# Substitutions in a minibinder against MsrA

The target is bacterial peptide methionine sulfoxide reductase MsrA.

Target sequence: MEIAILGLGCFWGPEIKFSKLDGVIKTEVGYCGGNNVQTSYKEVCTGETNHAEVVKLDFDPEIISYEEIIKYFFEFHDPTTLNSQGPDFGTQYRSEIFYLNDKQKIIAEKILNEENKKLSGKVVTKISVVKNYCPAEEYHQKYLEKR

Starting binder sequence: QSPEEIMFEKMEIFAESGKEVLSDPKSLKILDEIQKAVKERDMKESSRLFRELMGRMSQKEFDFLFRYMKERNLGEIFFSVVRFVFSYADQQ

Predicted complex (target, then binder):
Amino acid sequence: MEIAILGLGCFWGPEIKFSKLDGVIKTEVGYCGGNNVQTSYKEVCTGETNHAEVVKLDFDPEIISYEEIIKYFFEFHDPTTLNSQGPDFGTQYRSEIFYLNDKQKIIAEKILNEENKKLSGKVVTKISVVKNYCPAEEYHQKYLEKR
Amino acid sequence: QSPEEIMFEKMEIFAESGKEVLSDPKSLKILDEIQKAVKERDMKESSRLFRELMGRMSQKEFDFLFRYMKERNLGEIFFSVVRFVFSYADQQ
């Protein structure tokens, strides 16, 4: 089992999309990259904690690789809109890859560079070491399935 | 009906629900001000007042208001308004 942590806008849609990929075993939505070890949806909404909304993926690397996950990440959102995604504006909706080790960092950088060439240098995605991951409230987990 | 009119309707529903749930006098006053701003179709003031309300609400009040609205099939309205008013500030 390997873990990926990805910010690509409001986490409701991406959780469902990633959950349908073969080799993704578990999904969890949460907050990452901010100033607080623990936080809440209410706090994150203000932008003051600097957390991004993220999807945390537990995946089987024998079925789906980290490289494939990052390619899906770029397919599933617009990586060219600074601190926003579609109608959602704020640092919590930023495009960011949170790596857990150097191999993930290298792979993420490689794919970002390939995508940036395709998008004429307009990719704004950040690549950062994981920091202060906090699971989101239970009512956010798989929200679009449970509503 | 315009997206702006739809949002004013959602804001009114949110404010009505807030008045059923919240008991703090200052929060209730802000809710009255929200309803006035919505009636006047003042999006800037309505959004500002909602952000002020959110800042005053405790985490417990926020969660309880959400559960109150979700039980009445208004959970989508709750999050739609919350995301809108904070996105509105960030666009400014």

All structures and binding effects are computed predictions, untested by experiment.

## Flanks of the interface

Trial 1 changes the binder's loop methionine 57 to tryptophan and serine 87, in helix 5, to tyrosine. Met57 makes a backbone hydrogen bond to target Lys42, while Ser87 rests against target Phe89 and hydrogen-bonds to its backbone. Binding is predicted to be strongly disfavoured, and the start remains the working design. No reliable bound arrangement emerges; either ring may be too bulky.

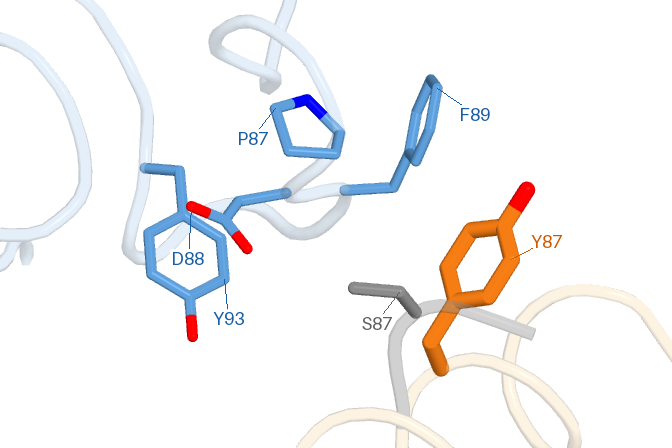
Serine 87 to tyrosine, with the old side chain gray, the new one orange, and target Pro87, Asp88, Phe89 and Tyr93 blue. Here and below, any dashes link polar atoms that lie close in one sampled model; the text counts only contacts that most of the models share.

Trial 2 changes glycine 55, a helix 3 residue without steady target contact, to lysine. The variant is superior in predicted binding and becomes the working design. Lys55 forms a salt bridge with target Glu48, a pairing of opposite charges that probably explains the gain. Binder Arg83 also shifts its packing from target Trp12 to Cys10.

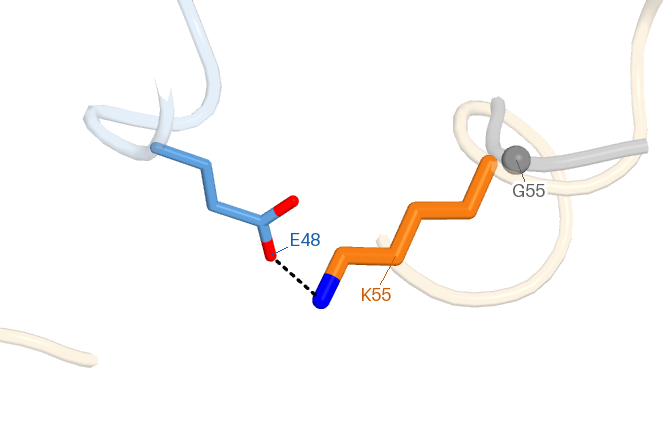
Glycine 55 to lysine, with target Glu48.

Trial 3 changes phenylalanine 64 (helix 4) to glutamate and glycine 75 (helix 5) to aspartate. Phe64 has no lasting target contact, and Gly75 only grazes target Tyr143. The modelled interaction benefits, and both substitutions are kept. Asp75 hydrogen-bonds to Tyr143 and pairs with target Arg147. Glu64 finds no partner, so Asp75 is the likelier contributor, though neither is tested alone.

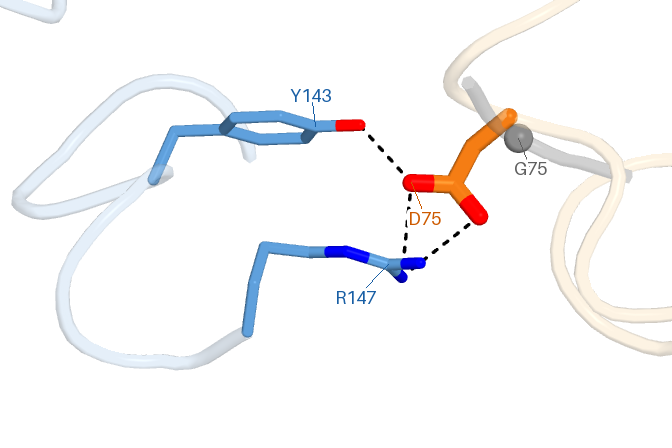
Glycine 75 to aspartate, with target Tyr143 and Arg147.

## Target cysteines and Tyr139

Trial 4 changes phenylalanine 66 (helix 4), which lies against target Tyr139, to isoleucine, and phenylalanine 86 (helix 5), which covers target Cys45 and Thr46, to lysine. The pair decreases predicted affinity and is dropped. Ile66 still meets Tyr139, and Lys86 touches Cys45 and bonds to the Thr46 backbone. Binder Ser87 gains a hydrogen bond to the target's Pro87 backbone, but Lys55 loses its salt bridge. Reduced aromatic packing may contribute.

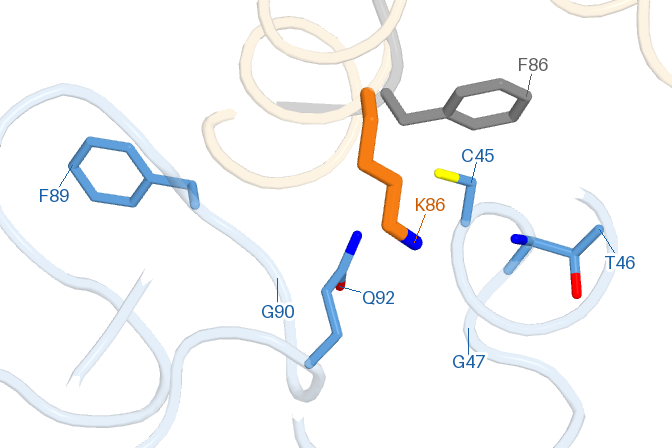
Phenylalanine 86 to lysine, with target residues including Cys45 and Thr46.

Trial 5 changes aspartate 75 to histidine and arginine 83 to aspartate, both in helix 5. Asp75 engages target Tyr143 and Arg147, while Arg83 touches target Cys10 and pairs with Asp88. The variant is expected to bind far more loosely and is discarded. His75 merely packs against Tyr143, and Asp83 hydrogen-bonds to target Tyr41. The salt bridges at both positions vanish, as does that from binder Glu76 to Arg147, which suggests that charge complementarity matters here.

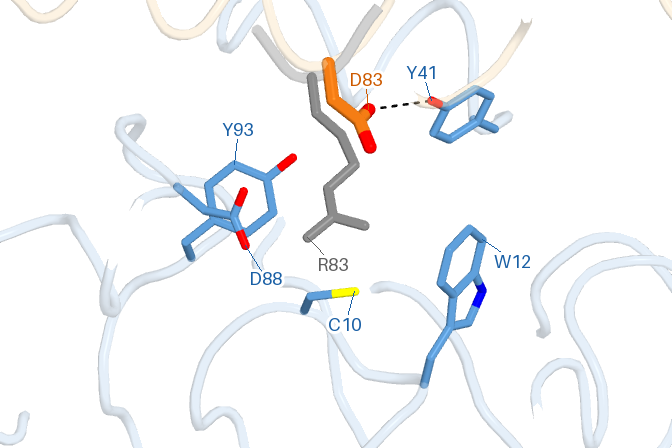
Arginine 83 to aspartate, with target Cys10, Trp12, Tyr41, Asp88 and Tyr93.

Trial 6 changes leucine 49 (helix 3), which lacks steady target contact, to alanine, and phenylalanine 66, on target Tyr139, to methionine. Computed affinity hardly moves, and neither is kept. Met66 preserves the packing, apparently standing in for the ring. Binder Arg83 gains contact with target Tyr93, while the Lys55 salt bridge is lost.

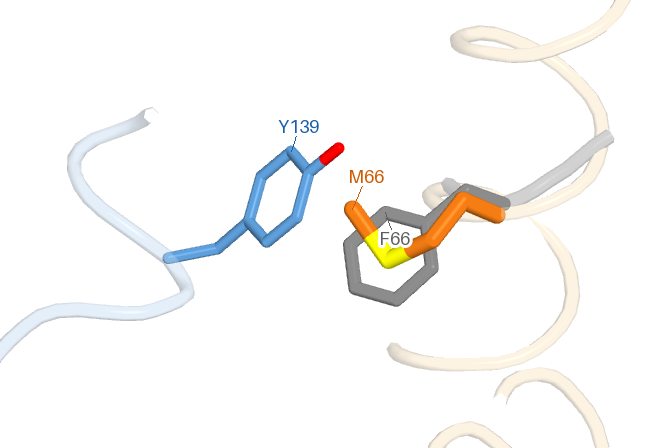
Phenylalanine 66 to methionine, with target Tyr139.

## Around target Lys42 and Phe89

Trial 7 changes methionine 54 (helix 3) to isoleucine and aspartate 90 (helix 5) to glutamine. Met54 makes a backbone hydrogen bond to target Lys42; Asp90 touches target Phe89 and bonds to the target's Gly90 backbone. Binding is predicted to be favoured, and both enter the working design. Ile54 keeps its backbone bond, Gln90 packs against Phe89 and Gly90, and binder Lys55 now reaches target Thr46. Better packing or removal of a charge beside a ring could be responsible.

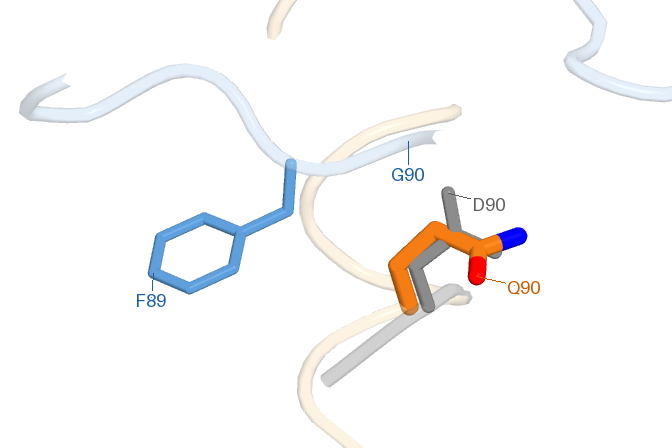
Aspartate 90 to glutamine, with target Phe89 and Gly90.

Trial 8 changes serine 58, a loop residue brushing target Lys42, to threonine, and phenylalanine 66, on target Tyr139, to methionine. Predicted binding is on par with the working design, which stands. Both new residues reproduce the old contacts, plausibly explaining the tie, while binder Arg83 trades target Cys10 for Tyr93.

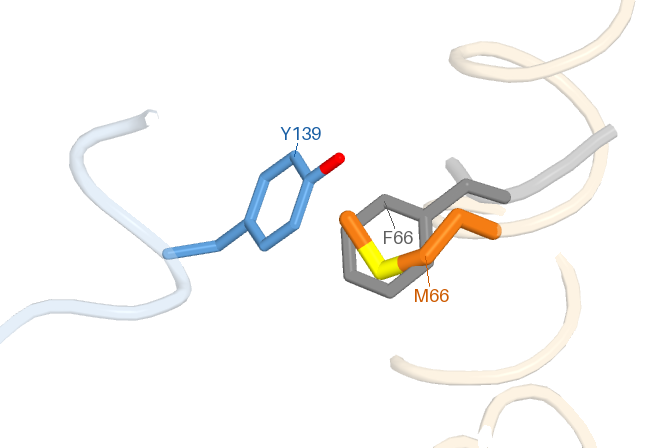
Phenylalanine 66 to methionine, beside target Tyr139.

Trial 9 changes glutamine 59 (helix 4) to tryptophan and phenylalanine 66 to isoleucine. Gln59 hydrogen-bonds to target Ser40 and lies along Lys42, and Phe66 meets target Tyr139. The modelled interaction suffers, and the pair is dropped. Trp59 only leans on Ser40, Ile66 retains Tyr139, and binder Phe79 loses target Tyr143. Losing the glutamine's contacts is a plausible cost, although Ile66 may share the blame.

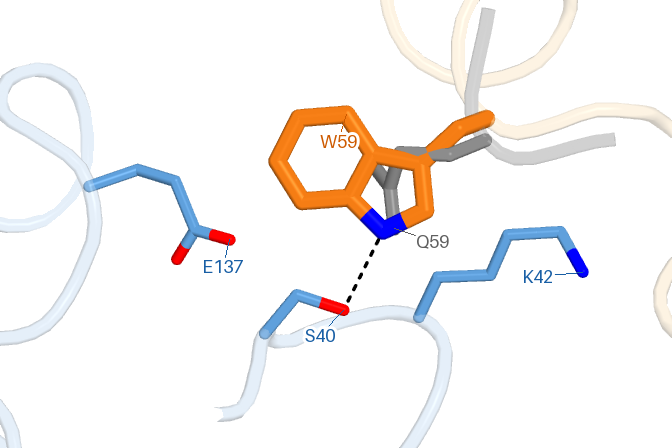
Glutamine 59 to tryptophan, with target Ser40, Lys42 and Glu137.

Trial 10 changes lysine 55 to glutamine and phenylalanine 86 to glutamine. Lys55 engages target Thr46 and Glu48, and Phe86 covers target Cys45 and Thr46. The substitutions lower predicted affinity and are not retained. Gln55 only skims target Lys42, and Gln86 keeps Cys45 alone, so lost charge pairing and thinner packing may both count.

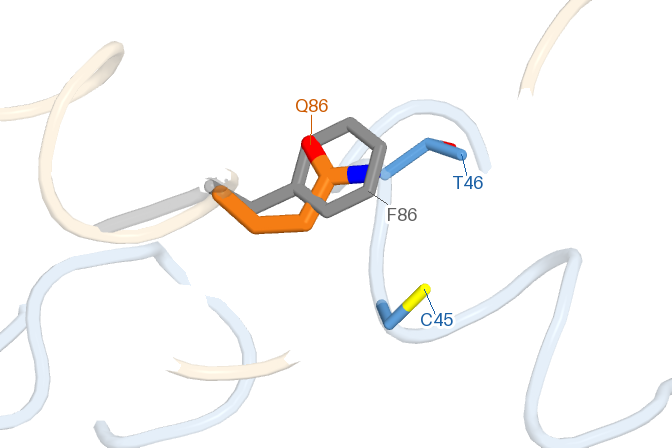
Phenylalanine 86 to glutamine, with target Cys45 and Thr46.

Trial 11 changes lysine 55, on target Thr46 and Glu48, to tyrosine, and glutamine 90, on target Phe89 and Gly90, to methionine. The variant is expected to bind much like the working design and is not adopted. Tyr55 packs against both of lysine's partners and hydrogen-bonds to Glu48, perhaps compensating for the salt bridge. Met90 touches only Phe89.

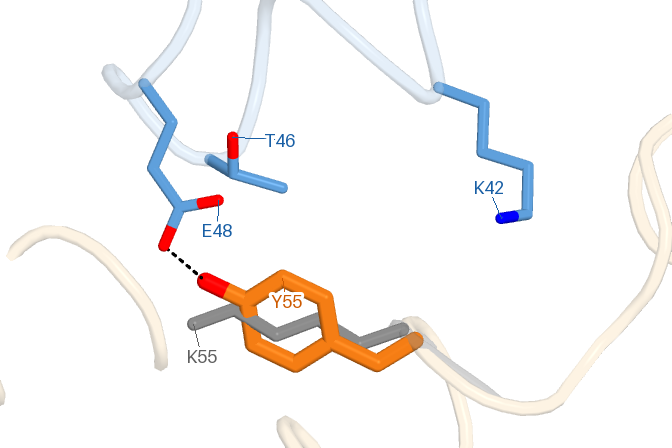
Lysine 55 to tyrosine, with target Lys42, Thr46 and Glu48.

## The target's aromatic surfaces

Trial 12 changes phenylalanine 66, on target Tyr139, to leucine, and phenylalanine 79 (helix 5) to valine. Phe79 nestles among target Trp12, Tyr41, Tyr139, His140 and Tyr143. Computed affinity moves sharply downward, and the pair is rejected. No dependable complex is obtained. Valine is probably too small for this aromatic pocket, though its effect cannot be separated from that of Leu66.

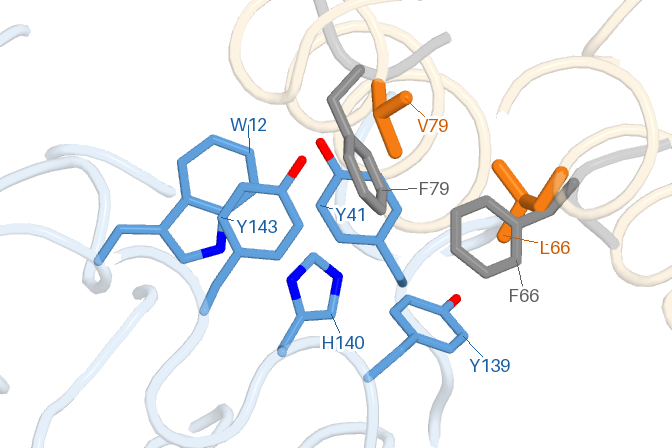
Phenylalanine 79 to valine and phenylalanine 66 to leucine, laid onto the earlier design's pose, with target Trp12, Tyr41, Tyr139, His140 and Tyr143.

Trial 13 changes only phenylalanine 66, the neighbour of target Tyr139, to histidine. Predicted binding is essentially unaffected, and Phe66 stays. His66 maintains the packing, suggesting that a more polar ring suffices, although binder Arg83 loses target Cys10.

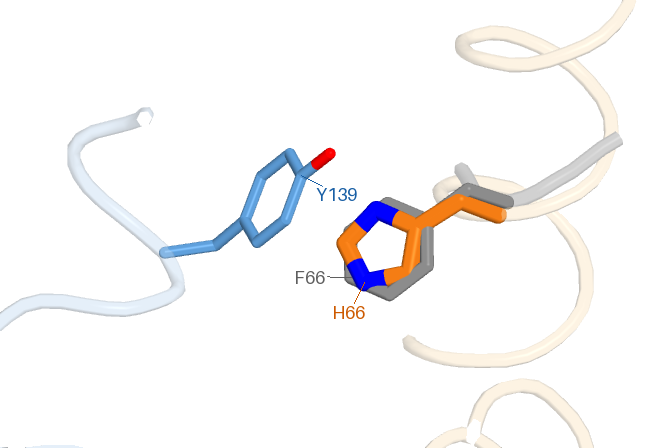
Phenylalanine 66 to histidine, with target Tyr139.

Trial 14 changes glutamate 76 (helix 5), which lies against target Tyr143 and pairs with Arg147, to aspartate. Modelled binding is level with the working design, which is retained. The shorter side chain scarcely reaches either partner, so the contacts do not explain the tie.

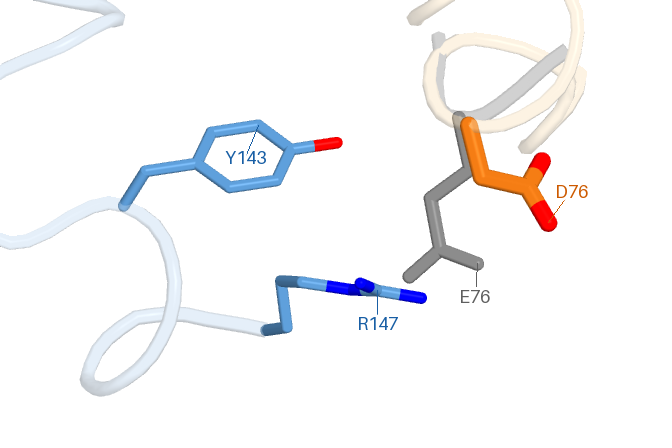
Glutamate 76 to aspartate, with target Tyr143 and Arg147.

Trial 15 changes isoleucine 54, backbone-bonded to target Lys42, to aspartate, and serine 87, which touches target Phe89 and bonds to its backbone, to isoleucine. The predicted interaction suffers greatly, and neither is kept. Asp54 adds packing and a salt bridge with Lys42, while Ile87 contacts target Asp88, Phe89 and Tyr93 without the hydrogen bond. Binder Lys55 loses target Thr46 and Glu48, and binder Phe62 loses target Tyr41. These losses apparently outweigh the new contacts.

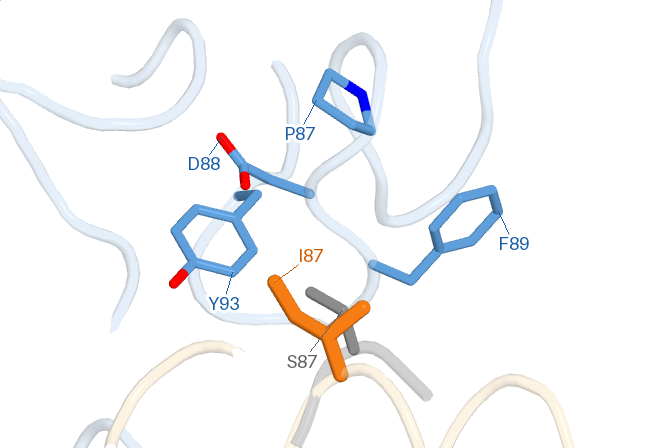
Serine 87 to isoleucine, with target Pro87, Asp88, Phe89 and Tyr93.

Trial 16 changes alanine 89 to glycine and glutamine 91 to leucine, near the end of helix 5. Only Gln91 steadily touches the target, at Phe89. The pair leaves predicted affinity about unchanged and is set aside. Leu91 keeps that contact and Gly89 makes none, consistent with a tolerant helix end.

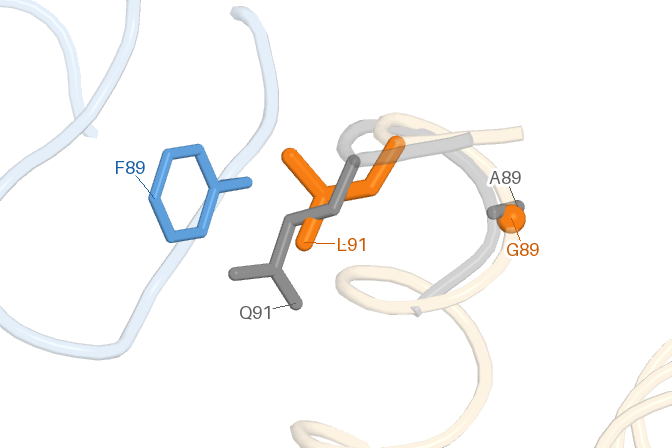
Glutamine 91 to leucine and alanine 89 to glycine, with target Phe89.

Trial 17 changes glutamine 59, on target Ser40 and Lys42, to lysine, and phenylalanine 79, in the aromatic pocket, to tyrosine. The variant is predicted to bind far more loosely and is rejected. Lys59 retains only packing against Ser40. Tyr79 keeps the pocket contacts and hydrogen-bonds to target His140, and binder Asp63 bonds to target Tyr139. Burying a hydroxyl, or replacing a hydrogen-bonded amide with a positive charge near Lys42, may cost more than these bonds return.

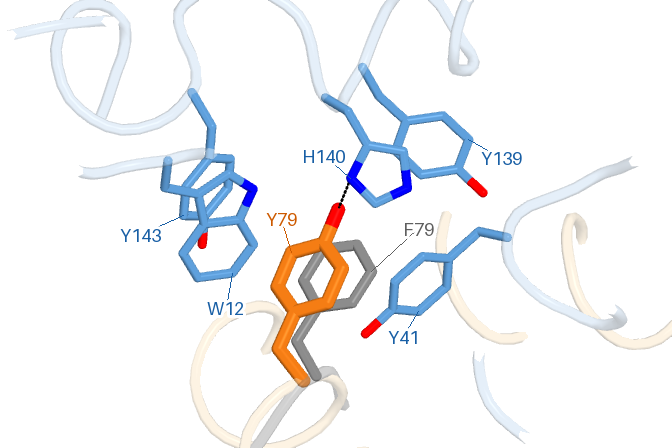
Phenylalanine 79 to tyrosine, with target Trp12, Tyr41, Tyr139, His140 and Tyr143.

## The whole interface

The best design is that of trial 7, with far better predicted binding than the start. It carries Ile54, Lys55, Glu64, Asp75 and Gln90.

Final binder sequence: QSPEEIMFEKMEIFAESGKEVLSDPKSLKILDEIQKAVKERDMKESSRLFRELIKRMSQKEFDELFRYMKERNLDEIFFSVVRFVFSYAQQQ

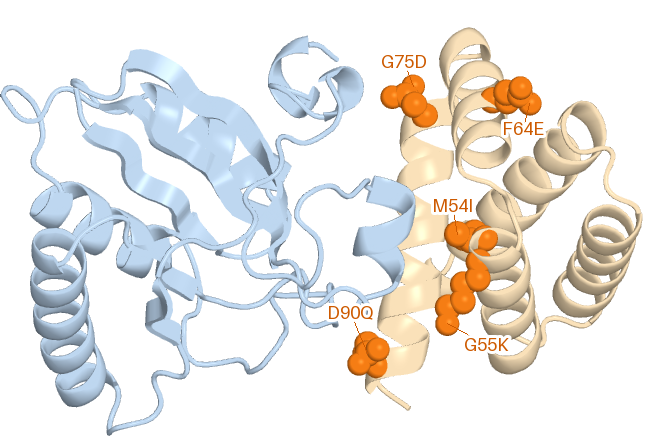
The final complex, with the target pale blue, the binder pale orange and side chains that differ from the start as orange spheres.

The predictions favour a nonpolar centre, with binder Phe79 in the aromatic pocket, Phe62 against target Tyr41 and Lys42, and binder Val82 and Phe86 over target Cys45. Around it they favour matched polar groups: lysine or perhaps tyrosine at 55 for target Glu48, arginine at 83 for target Asp88, and acids at 75 and 76 near target Tyr143 and Arg147, although Asp75 retains only its Tyr143 hydrogen bond in the final model. Binder Gln59 and Ser87 supply further hydrogen bonds, as does the backbone at 54 and 57.

Position 66 tolerates histidine or methionine, 76 aspartate, and 91 leucine. On evidence from paired substitutions, the predictions argue against shrinking or hydroxylating Phe79, reversing the charge at 83, or placing polar residues at 86, aspartate at 54, tryptophan or lysine at 59, or bulkier residues at 57 and 87.